# A helical minibinder for an ArsR/SmtB family transcription factor

The site on this ArsR/SmtB family transcription factor from Aeromicrobium wangtongii posed a problem of shape and polarity. It was a largely helical surface on which aromatic and aliphatic side chains lay beside polar and charged ones. A binder had to cover the greasy parts while leaving the polar groups either a partner or access to water.

Target sequence: MSNADQQDPPSPPATPAPGEPLDWVGTFGLLSDPTRMKILLAIHDRPDSAVFELAEATALPTNTVTQALRTLHHAGVVSVRREGRYRRWTLAQEAAHQLLHHISDPPAAAHGQ

Starting binder, a minibinder of 65 residues: SELERARKYLRKSFRKIDRRLDNMMKNADDPETYERLKRAKELLKEMFAAALKALEEKEEAEAAQ

The two are predicted to dock like this:
Amino acid sequence: MSNADQQDPPSPPATPAPGEPLDWVGTFGLLSDPTRMKILLAIHDRPDSAVFELAEATALPTNTVTQALRTLHHAGVVSVRREGRYRRWTLAQEAAHQLLHHISDPPAAAHGQ
Amino acid sequence: SELERARKYLRKSFRKIDRRLDNMMKNADDPETYERLKRAKELLKEMFAAALKALEEKEEAEAAQ
């Protein structure tokens, strides 16, 4: 009953606080956690995913994914936007995005078809 | 101090990620995946250097107050 009965506190704005520099120490700490890394790789693989899609892709409980996303959002690693009634998540920090790209093995695609 | 603890934490975090990349490289069966992971390690080192520089700048700014 975790998804259907959630209590929605007011969400912070989709953007991080203005003028705040990147917190590298916090960011490295967040990236070093295996559960958060798994979620970030899932976001990299499918940008603009909703929480239930990320929970399915990572085989993690929805509340675990939600808590991780809020922590990553406050740190500026991910951003959230509304698309209709869905909240969709994507990578917001370019350095983390580039690292995750090199870690992730993109699916084979017919290039130059 | 807080900055020294932050430096220790940053170094520990870097080692965790770097060790994970090493394990992935050990398990890579093809040269293209191995080279991609090697570049990820190079990028991680660049990110770590930038993080250390940001901490050093904070230390200098606090010492100047």

In the starting model, the binder's first helix ran past target Val25, Phe28, Leu31 and Ser32 and reached Ile103. Its second helix also met Val25 and Phe28, along with Trp24 and the stretch from Ala95 to Asp105. All structures and binding effects described here were computed, and none was measured. Each candidate carried a mutation chosen by a script and was compared with the parent sequence, meaning the best design up to that point.

## 1. Ala51→Gly

Binder Ala51, in the second helix, rested its methyl group against target Trp24 and Phe28. Its replacement with glycine was predicted to improve binding, and the candidate became the parent sequence. Gly51 only grazed Trp24. Lost contact does not explain a gain, especially as glycine usually destabilizes helices, but removing the methyl may have let the helix settle more comfortably over the aromatic rings.

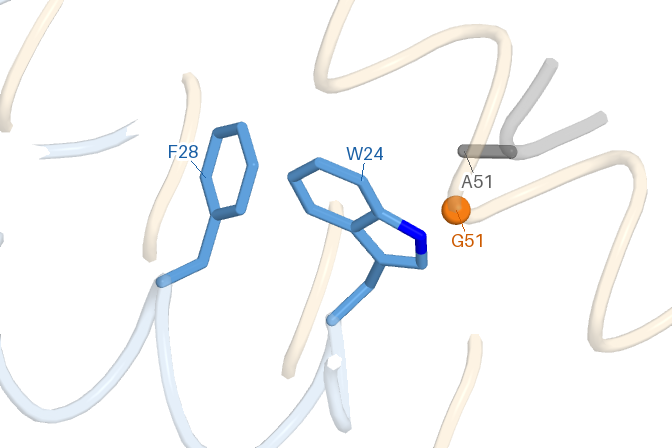
Ala51→Gly beside target Trp24 and Phe28, with the old side chain in gray, the new one in orange and target residues in blue. Here and below, any dashes link polar atoms that lie close in one sampled model; the text goes by what most predictions agree on, which may be fewer bonds.

## 2. Leu44→Met

Leu44, on the binder's second helix, lay against target Phe28 and Leu99. The methionine candidate was predicted to bind far worse and was dropped. It could not be placed on the target with confidence. Methionine is also hydrophobic, so the loss may reflect shape: a flexible, unbranched chain might fill this space less well than leucine.

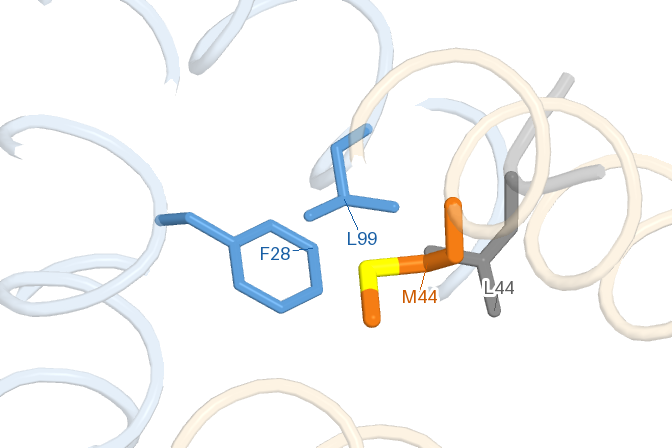
Leu44→Met with target Phe28 and Leu99.

## 3. Leu37→Met

Binder Leu37, earlier in the same helix, made only glancing contact with target His102 and Ile103. Methionine here scored far below the parent sequence in silico and was not kept. No reliable model of the complex emerged. Such light contacts hardly explain the loss, although the leucine may have helped hold the binder's helices together.

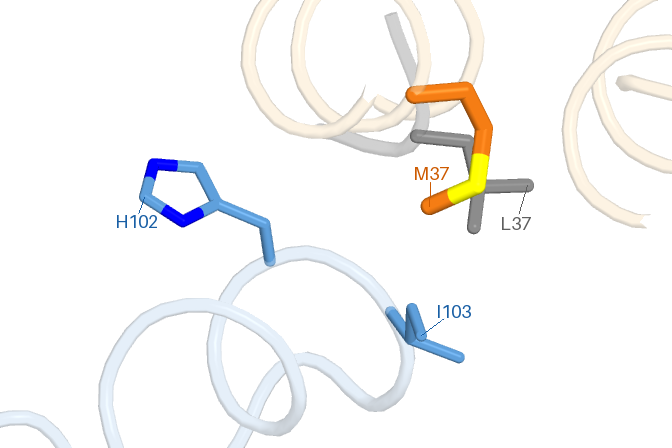
Leu37→Met near target His102 and Ile103.

## 4. Met47→Gln

Met47 reached from the binder's second helix into a hydrophobic patch formed by target Trp24, Phe28, Ala95 and Leu99. Glutamine was predicted to be strongly deleterious, so methionine stayed. The candidate's position on the target was uncertain. Glutamine has a similar length, but its amide would probably have given up water without finding hydrogen-bond partners among these side chains.

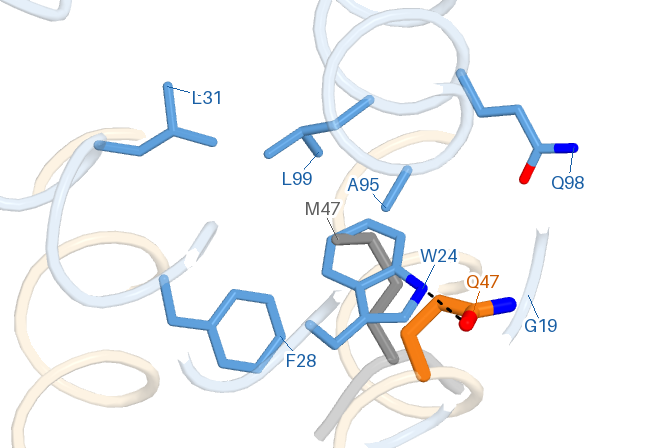
Met47→Gln among target residues including Trp24, Phe28, Ala95 and Leu99.

## 5. Leu43→Ser

In the second helix, binder Leu43 leaned on target Gln98 and Leu99. The serine candidate underperformed in silico and was set aside. Ser43 merely brushed Leu99 and His102, suggesting that a small polar side chain covered too little of this target helix.

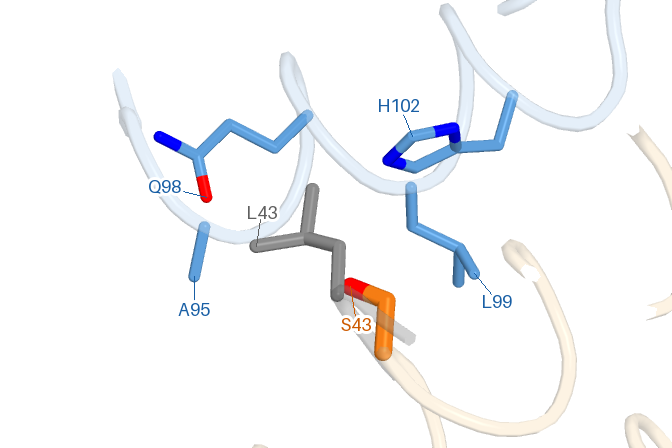
Leu43→Ser facing target Ala95, Gln98, Leu99 and His102.

## 6. Leu21→Val

Binder Leu21, in the first helix, touched target Ile103. Valine was predicted to impair binding severely and was rejected. The modelling gave no dependable arrangement of the two proteins. Valine is shorter and less suited to helices, so it may have fallen short of Ile103 or unsettled the binder itself.

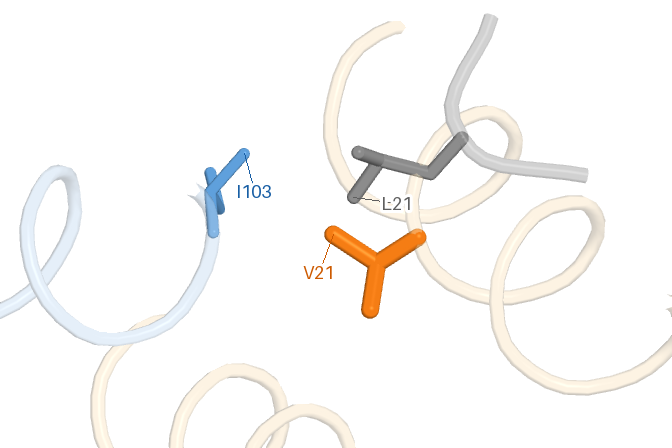
Leu21→Val next to target Ile103.

## 7. Arg36→Gln

Arg36, in the binder's second helix, donated a hydrogen bond to the backbone of target His102 and lay against His102, Asp105 and Pro106. With glutamine in its place, the candidate was predicted to bind much worse, and the parent sequence was retained. Its bound position remained unresolved. A shorter, neutral side chain plausibly lost both the reach to the backbone and the attraction to Asp105, which had formed a salt bridge with this arginine in the starting model.

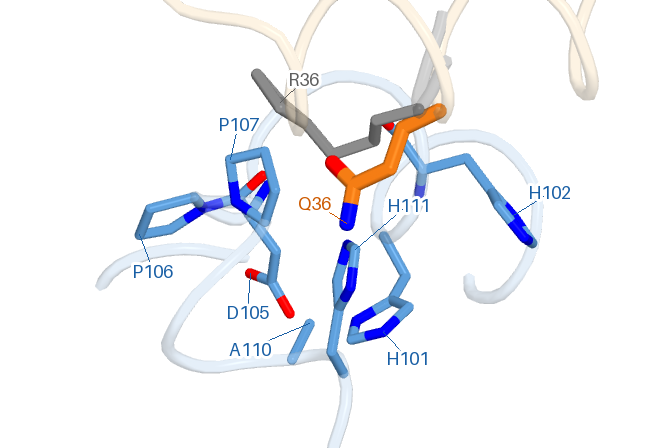
Arg36→Gln overlaid on the parent sequence's pose, near target His102, Asp105 and Pro106.

## 8. Arg20→Phe

From the first helix, binder Arg20 hydrogen-bonded to the backbone of target Ser32 and contacted Pro34. The phenylalanine candidate scored far above the parent sequence in silico and replaced it. Phe20 gave up the hydrogen bond, kept the contact with Pro34 and added Met37, Lys38 and Leu41. Burying the ring against these side chains probably outweighed the lost bond, since even lysine offers a hydrocarbon stem. Removing a positive charge near Lys38 may also have helped.

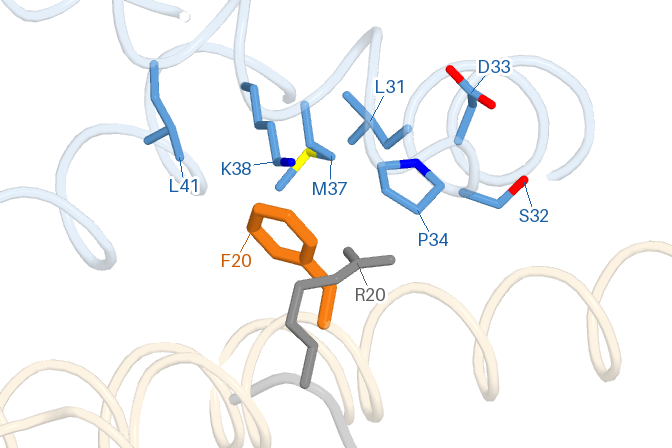
Arg20→Phe with target Ser32, Pro34, Met37, Lys38 and Leu41.

## 9. Ala40→Phe

Binder Ala40, in the second helix, sat against target His102 and Ile103. Phenylalanine at this position was predicted to be highly deleterious and was discarded. No trustworthy complex was obtained. Because a methyl group already reached the target, there was probably no room for a ring.

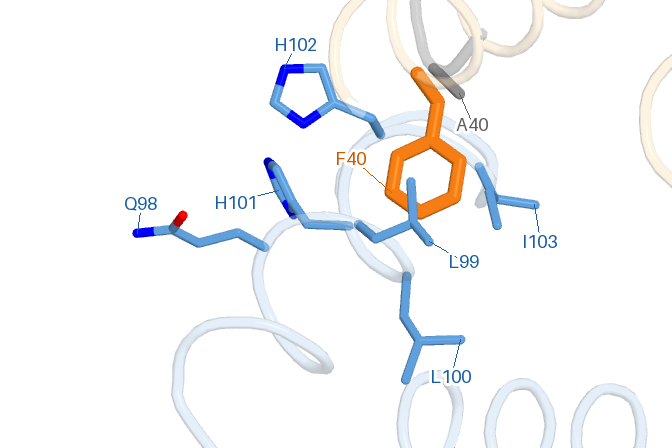
Ala40→Phe superimposed on the parent sequence's pose, beside the target stretch from Gln98 to Ile103.

## 10. Met47→Ile

In the current parent sequence, binder Met47 contacted target Trp24, Phe28 and Leu99. Isoleucine underperformed by a wide margin in silico and was not adopted. As with glutamine, the binder had no well-defined placement. Hydrophobicity alone was evidently insufficient, and the patch seemed to need a side chain that was long and flexible as well as nonpolar.

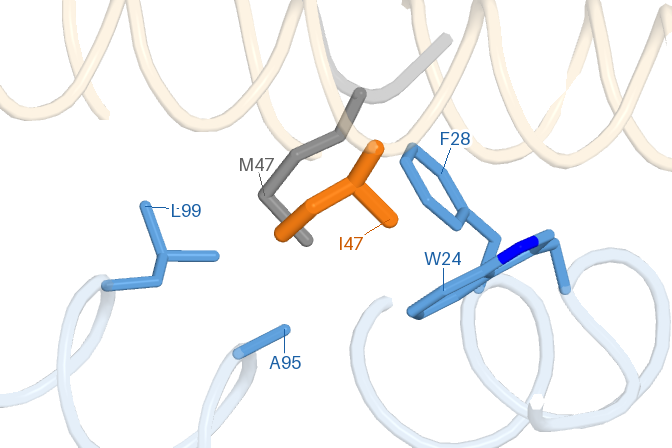
Met47→Ile amid target Trp24, Phe28, Ala95 and Leu99.

## 11. Ala40→Val

This mutation put valine in place of the binder alanine that faced target His102 and Ile103. Binding was predicted to be far worse, and Ala40 remained. The model of the complex was again unreliable. Taken with the phenylalanine result, this suggested a gap too tight for even a modest increase in bulk.

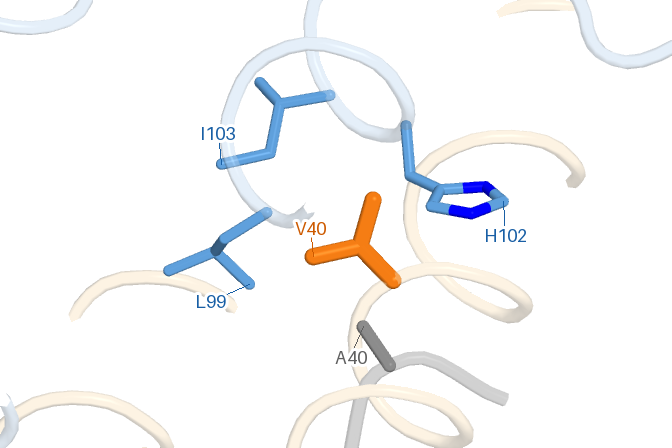
Ala40→Val opposite target Leu99, His102 and Ile103.

## 12. Leu10→Asn

Leu10, in the binder's first helix, covered parts of target Val25 and Phe28. The asparagine candidate was predicted to bind much worse and went no further. It lacked a credible bound arrangement. A shorter, polar side chain with little tendency to form helices was probably a poor match for this nonpolar surface.

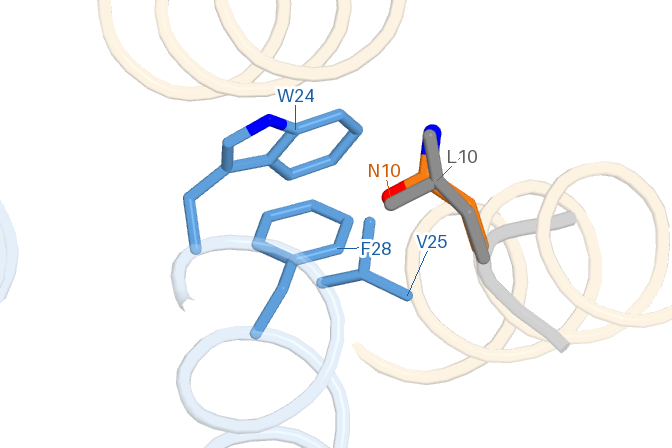
Leu10→Asn by target Trp24, Val25 and Phe28.

## 13. Ser13→His

One turn further along, binder Ser13 lay against target Phe28. Histidine was predicted to impair binding greatly, so serine was kept. His13 still touched Phe28, added contacts with Gly29 and Ser32, and formed a hydrogen bond to Ser32. These gains do not explain the outcome. The larger ring may have crowded the closely spaced helices, a reminder that extra contacts need not mean a better fit.

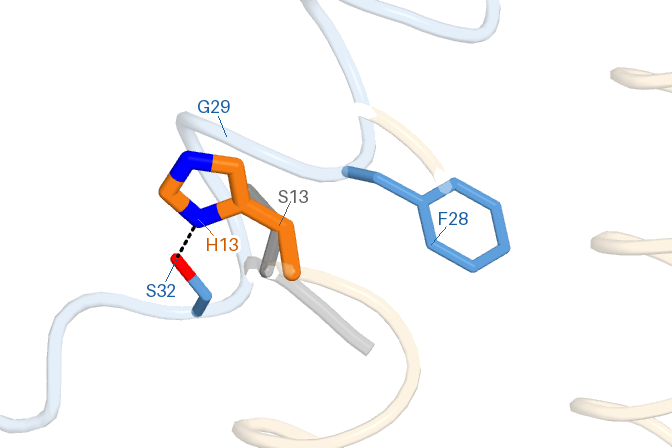
Ser13→His alongside target Phe28, Gly29 and Ser32.

## 14. Leu55→Trp

Binder Leu55, late in the second helix, contacted target Val25. Tryptophan scored far below the parent sequence in silico and was abandoned. Where this candidate would sit was unclear. The rigid indole may have been too large to fit between Val25 and the rest of the binder.

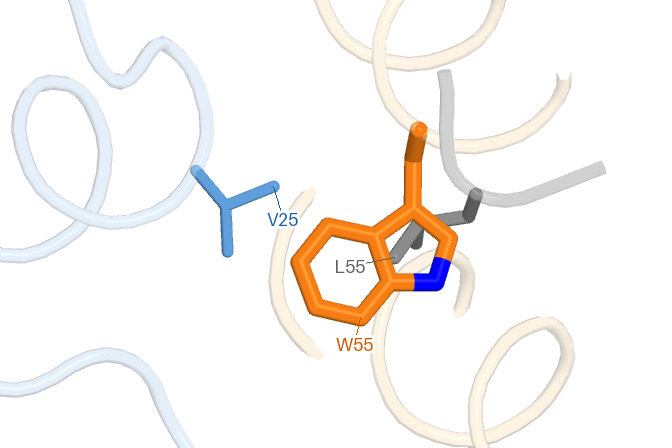
Leu55→Trp near target Val25.

## 15. Leu10→Val

Here valine replaced the binder leucine that met target Val25 and Phe28. The mutation was predicted to be strongly deleterious, leaving the parent sequence unchanged. No convincing complex was modelled. Valine and asparagine differ in polarity, but both offer less nonpolar reach than leucine and favor helices less, which may account for both results.

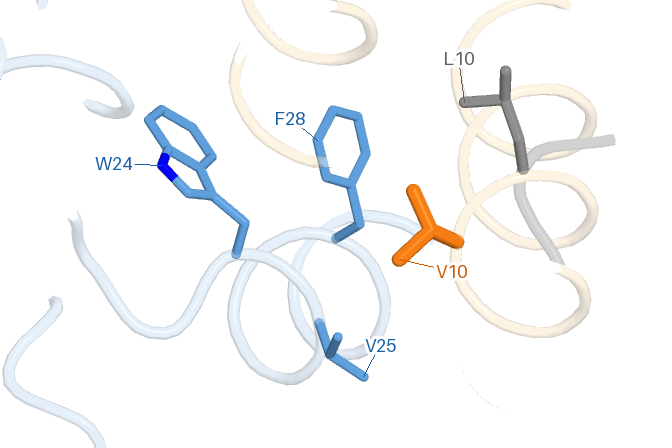
Leu10→Val with target Trp24, Val25 and Phe28.

## 16. Met47→Gln

Glutamine was tried again at binder Met47, now in a parent sequence containing Phe20, where the methionine touched target Trp24, Phe28 and Leu99. The candidate was predicted to bind far worse and was dropped. Its placement was once more uncertain. The added contacts at position 20 apparently could not offset an amide in this hydrophobic patch.

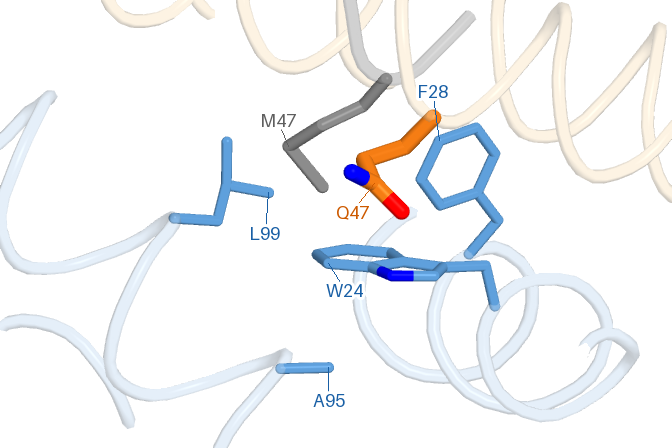
Met47→Gln against target Trp24, Phe28, Ala95 and Leu99.

## 17. Leu43→Phe

Binder Leu43 now lay against target Leu99 and His102. The phenylalanine candidate outperformed the parent sequence in silico and was carried forward. Phe43 retained both contacts and also reached Gln98. Together with the serine result, this suggested that the position rewarded a broad nonpolar side chain able to spread across the target helix.

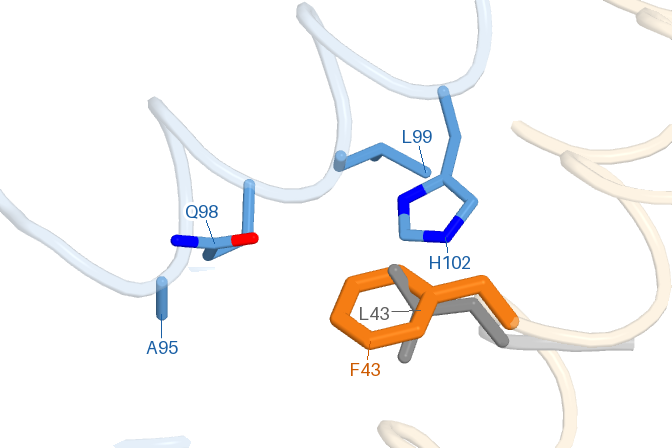
Leu43→Phe facing target Ala95, Gln98, Leu99 and His102.

## 18. Phe48→Leu

Phe48, in the binder's second helix, touched target Phe28. Leucine was predicted to be roughly neutral, and the parent sequence kept its phenylalanine. Leu48 maintained the contact with Phe28, so a sizeable hydrophobic side chain seemed sufficient here, whether aromatic or not.

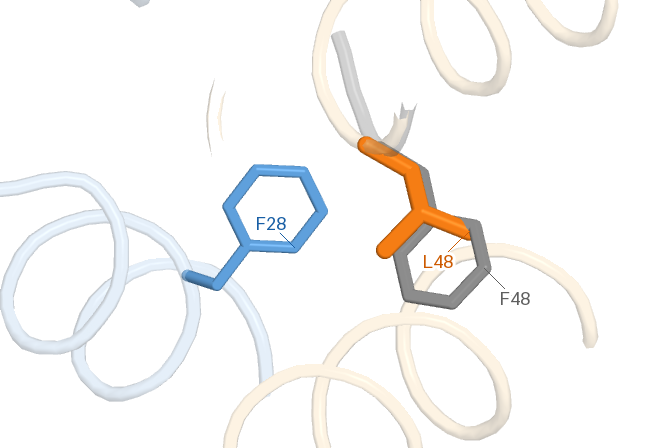
Phe48→Leu beside target Phe28.

## The final design

The best design was candidate 17, which carried Arg20→Phe/Leu43→Phe/Ala51→Gly. It was predicted to bind far better than the starting binder, and its interface was modelled with confidence.

Final sequence: SELERARKYLRKSFRKIDRFLDNMMKNADDPETYERLKRAKEFLKEMFAAGLKALEEKEEAEAAQ

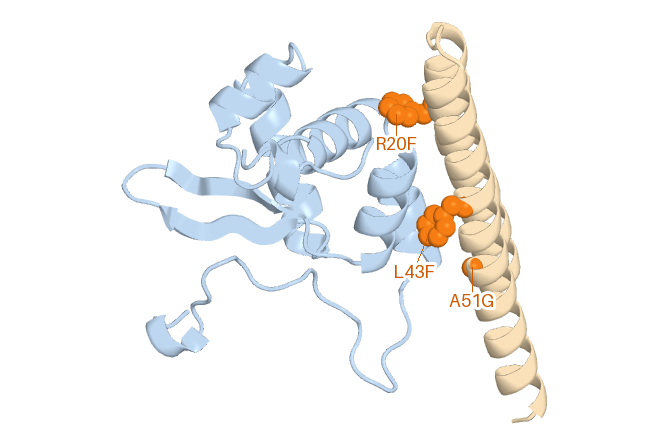
The whole final complex, with the target in pale blue, the binder in pale orange and the side chains that differ from the start as orange spheres.

## What the predictions favored at this site

The predictions favored a closely fitted hydrophobic core over target Trp24, Val25, Phe28 and Leu99. On the binder, this meant leucine at positions 10, 44 and 55 and methionine at 47, while either phenylalanine or leucine served at 48. Near target Ile103, leucine was preferred at binder positions 21 and 37. Binder Tyr9, Phe14, Lys16, Ile17, Met24 and Ala50 also contacted the target in the final model, but their preferences were untested.

Aromatic rings were favored where they could spread over more surface: binder Phe20 on target Pro34, Met37, Lys38 and Leu41, and binder Phe43 on target Gln98, Leu99 and His102. Small residues were preferred at binder positions 13 (serine), 40 (alanine) and 51 (glycine). At the polar edge, the models favored binder Arg36, which in the final complex formed a salt bridge with target Asp105 and a hydrogen bond to the backbone of Ile103.

The predictions argued against polar side chains at binder positions 10, 43 and 47, added bulk at 13, 40 and 55, and glutamine in place of Arg36. They also disfavored seemingly conservative hydrophobic swaps at 10, 21, 37, 44 and 47, where side-chain shape appeared to matter as well as hydrophobicity.